# Nanobody substitutions at the surface of CRRSP14

The target is putative cysteine-rich repeat secretory protein 14 (CRRSP14) from Arabidopsis thaliana: LNMNNPYLYHKCSANQGEYKLGSLYKKSLDSGIQQLSKDNEVFRGGFVYMDHTDPNGTLRVYITFQCRGDIYGSHCRSCFATARAELFKRCPRDKAAIIWYDQCFLEFSSISTGGKINYDDNICIDTARARPNAKTHTGDDSVLEFLRLFENLTNIAVTKRNNFVKDVEKPALYAAGEKRFGNKKIYVMVQCTHDLTPRACVECVNHNVRQFQDCYEDKPVGLKKGARVLGRSCNFRFERYPFVNAKTSPNYLKF

The starting binder is a nanobody of 124 residues: QVQLQESGGGLVQAGGSLRLSCTTSGFTFSYYAFSWFRQAPGEEREFVGAISMSGENTDYADSVKGRFTISRDNAKNTFYLQMNSLKTEDTAVYYCAADHAHYFAYESSKYDYWGQGTQVTVSS

Predicted complex (target, then binder):
Amino acid sequence: LNMNNPYLYHKCSANQGEYKLGSLYKKSLDSGIQQLSKDNEVFRGGFVYMDHTDPNGTLRVYITFQCRGDIYGSHCRSCFATARAELFKRCPRDKAAIIWYDQCFLEFSSISTGGKINYDDNICIDTARARPNAKTHTGDDSVLEFLRLFENLTNIAVTKRNNFVKDVEKPALYAAGEKRFGNKKIYVMVQCTHDLTPRACVECVNHNVRQFQDCYEDKPVGLKKGARVLGRSCNFRFERYPFVNAKTSPNYLKF
Amino acid sequence: QVQLQESGGGLVQAGGSLRLSCTTSGFTFSYYAFSWFRQAPGEEREFVGAISMSGENTDYADSVKGRFTISRDNAKNTFYLQMNSLKTEDTAVYYCAADHAHYFAYESSKYDYWGQGTQVTVSS
């Protein structure tokens, strides 16, 4: 069977310092991760921001976990288990670290991150890409149609609730879709961490898009390559092949 | 050379209306999102409203919702701010701005190109 969840990237954040093995920080971090692992609502909803403290209230660890917006339940839990094991293996003593998988990410920090855009570490994965052209010399409507799909998905993400979840009024902050032009299709996804406001999500995605100029293919005729840009608070992806499950993507857009 | 130029500012009585225009040149208009910002003396520049690249999505500051409307005309390379039910607190220099992005931004630091500003003064 093909693995549905390849490793993408990780970062050990030296700027928050290290902890010693056996320290209270490590014990608090392990306790918070264990508490998260037992919370079925996390894997049903696909997101948590946890402000965790040790029993004595002396140390705080902040943990963020999010599954891709089409991933729920056992698949989300499986991604968490994989991310948990690898994050500690790759960043064994850092007080802050993040790991991205195709289907989820896991982050911990000694500094509060909830509800705020983190603009650090916009990472282009796969191959270098052309950037959108600022002049009128693009005679290729495929670039415009790509940008229109991104706009539509951004609007859906920040205005439409998850249509698979009945009691949540907050917008999903996730959207995916596909668009045909000529004999080709493009497939696009945008997602923000679910602790952001809709306006913060717009700001994050706009920043994320501007940071990936070398991920775009700079050719007037047709997009030939995909791009994926990971950010700490949002990410997007486009490909020439499907990469999300349309049937489990809330508000999936098909043109 | 990219240029944005506002017009339509002036003096108006409270409760009145004005329409600002921002005429653009030097880039492909249909690839840009546009925004209006305003700045009163001694204040920071504040977001007024924005319109997306396609024109299908707009958003406004809470202080102007229901009174101001943004639109764009790709044939004329121009976008507009219709201001109705003006209040004295709407008095400011109004700036138009353009961003080469798929959606619009709320922070002024995200905009690449700016007009020179047009004064709007609302008298009681």

The site is mostly helical. It includes a nonpolar patch around target L144 and L147, a polar group of E151, T154 and N155, and a stretch bearing R199, E203, N206 and R210. Numbering is sequential along each chain and follows no antibody scheme.

All structures and binding outcomes here are computational estimates, and none has been measured. Each round compares one substitution with the baseline, the best design so far.

## Round 1: D59->W

Problem: Binder D59, in CDR2, forms a salt bridge with target R199. What happens with tryptophan in its place?

Solution: Predicted affinity decreases sharply, and the starting design remains the baseline. The variant cannot be placed reliably on the target. Losing the charge pair, adding a bulky ring, or both could be responsible.

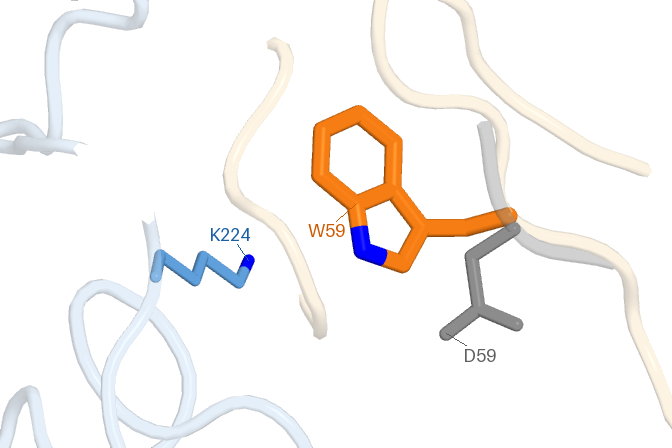
D59->W is shown with the old binder laid onto the new pose, the old side chain in gray, the new one in orange and target K224 in blue. Only one of the repeated predictions is pictured each time, with dashes for its possible hydrogen bonds; the description keeps to bonds found in a majority of the models.

## Round 2: K110->F

Problem: In the binder's CDR3, K110 grazes target Y119, E203 and R210. How does phenylalanine compare?

Solution: It ranks about the same, so K110 stays. F110 rests against E203 and makes a backbone hydrogen bond to R210, while binder D59 and Y60 lose their bonds to target R199. The gains and losses may cancel.

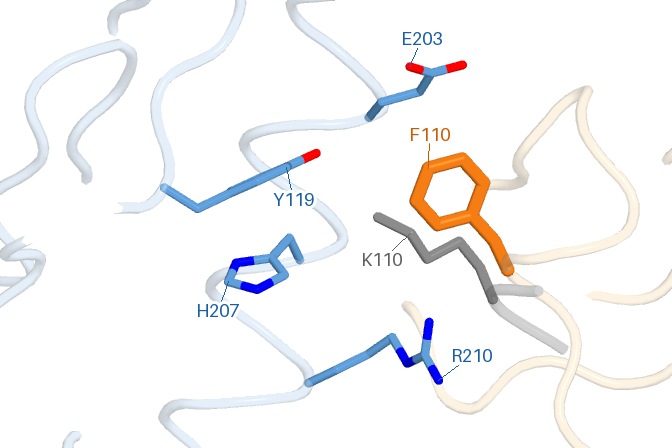
K110->F is shown with target Y119, E203, H207 and R210.

## Round 3: H100->Q

Problem: Binder H100, also in CDR3, lies against target P132. What does a neutral, flexible glutamine do here?

Solution: Computed binding hardly moves, and the baseline stands. Q100 gives up the P132 contact and only brushes target R210, which suggests that the histidine's packing contributes little.

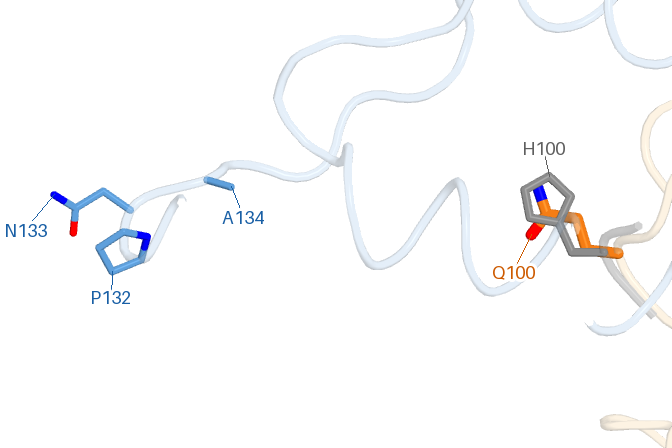
H100->Q appears beside target P132, N133 and A134.

## Round 4: H100->R

Problem: What if the same histidine, resting on target P132, becomes a long, positively charged arginine?

Solution: Predicted affinity increases, and R100 enters the baseline. It makes only glancing contact with target R210, while binder H102 gains packing against target V205 and N206. Glutamine brings those same gains without benefit, so they do not explain the result. The added positive charge may matter.

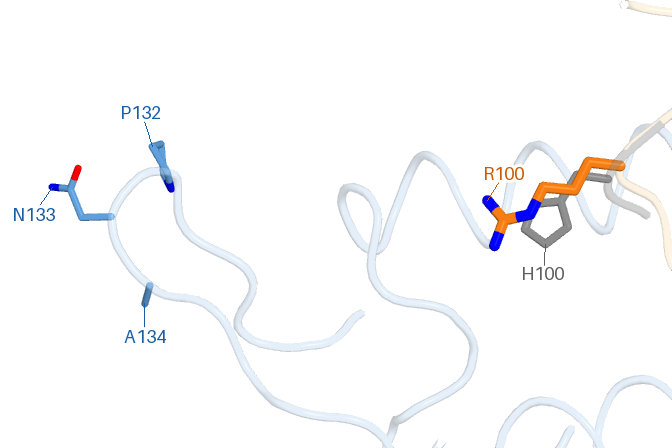
H100->R is drawn with target P132, N133 and A134.

## Round 5: M53->W

Problem: Binder M53, in CDR2, sits against target L144, L147 and R148. How does this patch respond to tryptophan?

Solution: The ranking is essentially unchanged, and the substitution is set aside. W53 covers the same residues and adds a hydrogen bond to target E151. However, the backbone of binder S54 loses its bond to E151, and binder N57 loses its bond to target N155, possibly offsetting the gain.

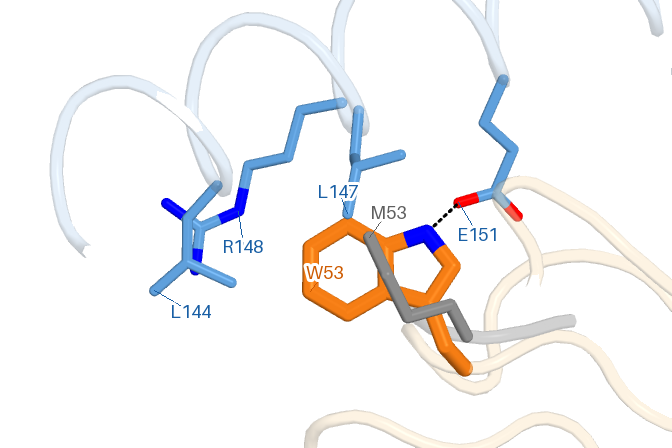
M53->W is shown among target L144, L147, R148 and E151.

## Round 6: E107->N

Problem: Binder E107, in CDR3, makes a backbone hydrogen bond to target E203, another acidic residue. Does neutral asparagine change the picture?

Solution: Predicted affinity holds level, so E107 remains. The backbone bond survives, but binder K110 loses a salt bridge with E203. That loss may balance any relief from repulsion between the acids.

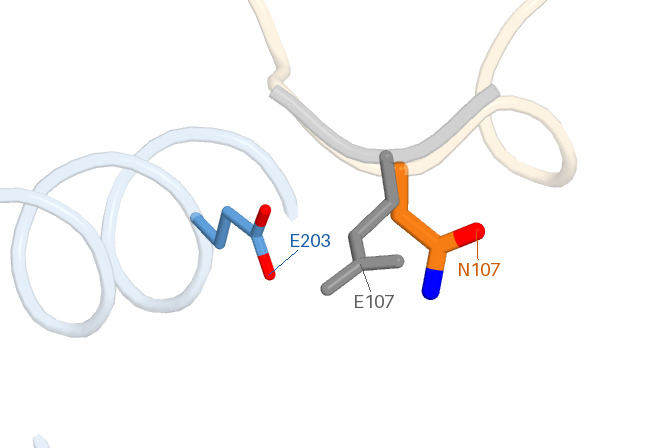
E107->N appears next to target E203.

## Round 7: M53->F

Problem: Binder M53 still contacts target L144, L147 and R148. What follows when it becomes phenylalanine?

Solution: Computed binding goes up, and F53 is carried forward with R100. The ring keeps those contacts and also lies against target E151. Binder S54 and N57 lose the same hydrogen bonds as with tryptophan, so fit may make the difference: phenylalanine is more rigid than methionine and more compact than tryptophan.

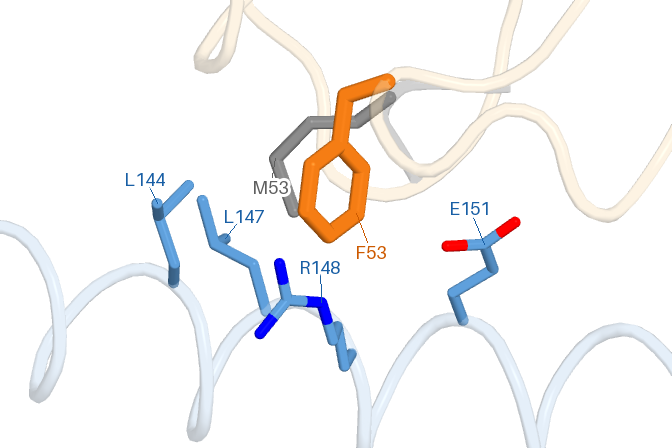
M53->F is drawn with target L144, L147, R148 and E151.

## Round 8: R100->D

Problem: In this baseline, binder R100 has no consistent contact with the target. What does reversing its charge with aspartate do?

Solution: The variant ranks far lower, and R100 is retained. D100 skims target R210 and Q213, while binder Y60 loses its backbone bond to target R199 and binder N57 its packing on target N155. Direct contacts at position 100 explain little. With arginine ahead, histidine and glutamine level, and aspartate far behind, a longer-range preference for positive charge is plausible.

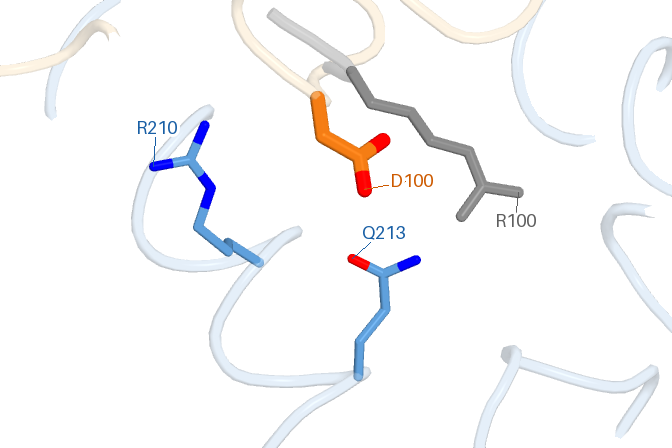
R100->D is shown near target R210 and Q213.

## Round 9: S52->V

Problem: Binder S52, in CDR2, hydrogen-bonds to target E151. How does the design fare with valine?

Solution: Computed binding goes down steeply, so serine stays. No dependable bound arrangement emerges. Valine has no hydroxyl to offer the glutamate, and its branched side chain may also crowd the loop.

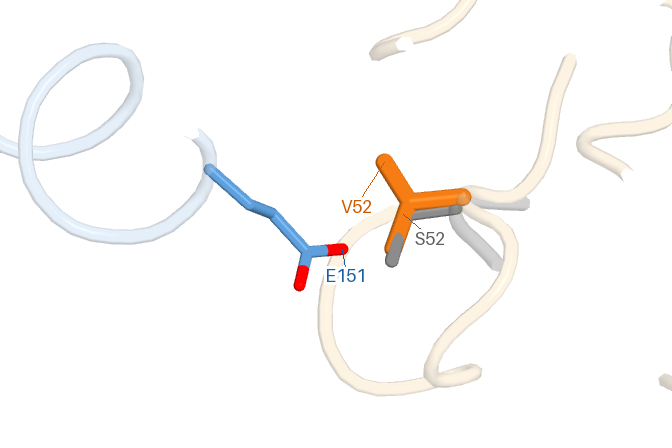
S52->V appears with target E151.

## Round 10: S54->Y

Problem: Nearby binder S54 also hydrogen-bonds to target E151. What is the effect of tyrosine, which carries its hydroxyl on a ring?

Solution: There is a large decrease in predicted affinity, and S54 is kept. The modelled complex is too uncertain to show new contacts. Tyrosine probably holds its hydroxyl too far out to replace serine's, and the ring may not fit.

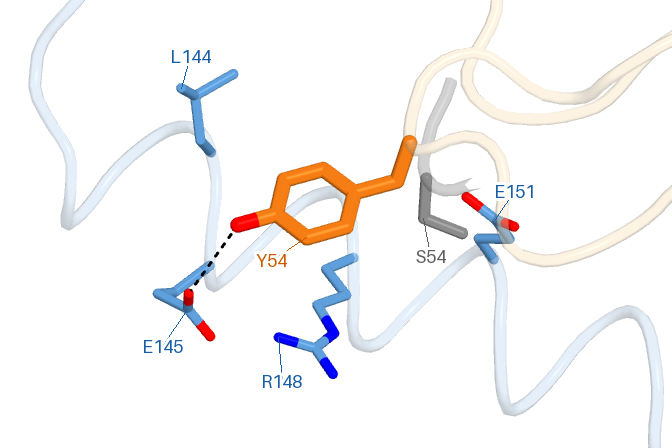
S54->Y is drawn with target L144, E145, R148 and E151.

## Round 11: A101->G

Problem: Binder A101, in CDR3, lightly contacts target N206. What comes of removing its methyl group?

Solution: The design ranks far higher, and G101 joins F53 and R100 in the baseline. Glycine itself only grazes target N206 and R210. Around it, binder D99 and the backbone of H102 gain hydrogen bonds to N206, and binder K110 settles against target Y119. Glycine's small size or backbone freedom probably lets the loop sit closer to the helix.

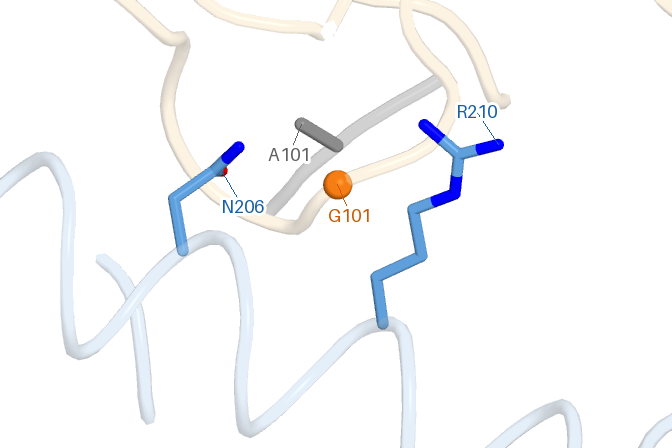
A101->G is shown beside target N206 and R210.

## Round 12: S30->V

Problem: Binder S30, in CDR1, just reaches target L144. How does nonpolar valine behave beside this leucine?

Solution: Computed binding stays about the same, and the baseline keeps S30. V30 does pack against L144, but binder K110 loses hydrogen bonds to target Y119 and R210. The extra packing may be too minor to count, or be offset by those losses.

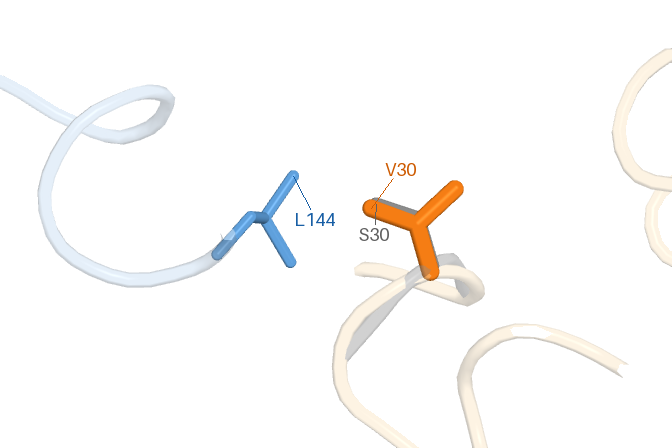
S30->V appears alongside target L144.

## Round 13: A105->N

Problem: Binder A105, in CDR3, has faint contact with target E203 and N206. What happens with a larger, polar asparagine?

Solution: Predicted affinity decreases, so alanine stays. N105 engages those residues no more closely. Binder H102 gains a hydrogen bond to N206, but binder F104 loses its backbone bond there, and F53 loses its packing on target L144. The larger side chain may shift how the loop sits.

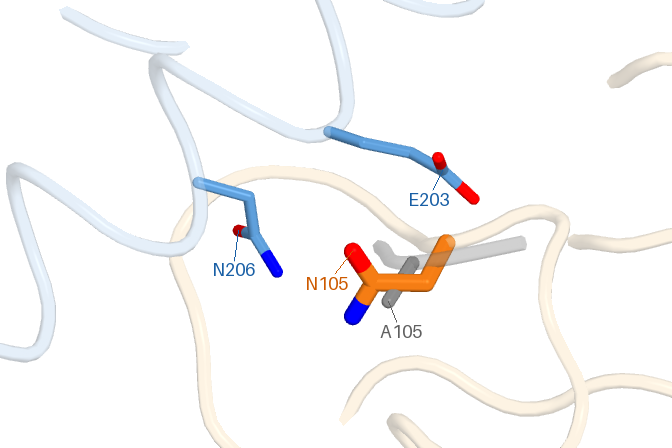
A105->N is drawn with target E203 and N206.

## Round 14: Y31->F

Problem: Binder Y31, in CDR1, leans on target V143 and L144. What changes when its hydroxyl is removed?

Solution: The variant ranks about level with the baseline and is not adopted. F31 keeps L144 and contacts target T136, H137 and T138 in place of V143. This region seems to accept either ring.

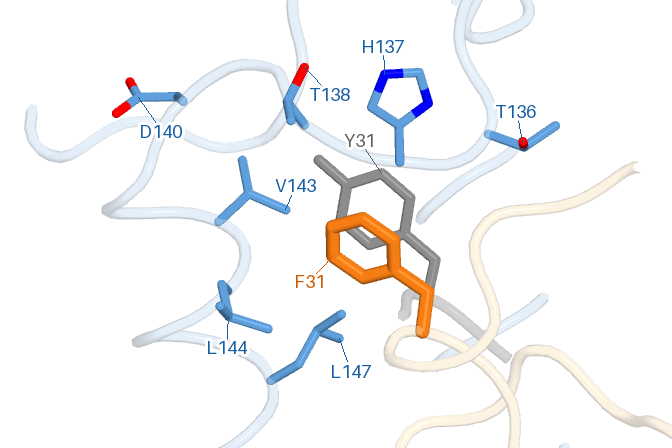
Y31->F is shown with target residues including T136, H137, T138, V143 and L144.

## The resulting design

The best design overall carries M53->F, H100->R and A101->G: QVQLQESGGGLVQAGGSLRLSCTTSGFTFSYYAFSWFRQAPGEEREFVGAISFSGENTDYADSVKGRFTISRDNAKNTFYLQMNSLKTEDTAVYYCAADRGHYFAYESSKYDYWGQGTQVTVSS

It ranks far higher than the start, and its interface is predicted with confidence.

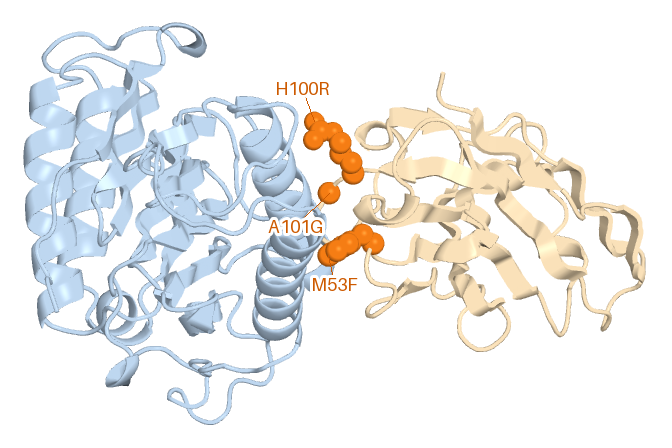
The whole final complex shows the target in pale blue and the binder in pale orange, with orange spheres marking M53->F, H100->R and A101->G.

## What this target wants from a binder

In CDR2, the predictions favor small hydrogen-bonding serines at binder positions 52 and 54, both facing target E151. Between them, phenylalanine at 53 best suits the patch of target L144, L147 and R148. An acidic residue at binder position 59 pairs with target R199.

In CDR3, they favor glycine at 101, alanine over asparagine at 105, and arginine at 100, although its direct contacts are slight. The rings of binder H102, Y103 and Y106 lie against the target helices, the loop's backbone bonds to target E203 and N206, and binder D99 and D112 form salt bridges with target R210. The roles of these rings and acids rest on modelled contacts alone, since none is substituted.

The predictions argue against valine at binder position 52, bulky rings at 54 or 59, and negative charge at 100. Added nonpolar contact at 30 or 110 brings no clear computed benefit.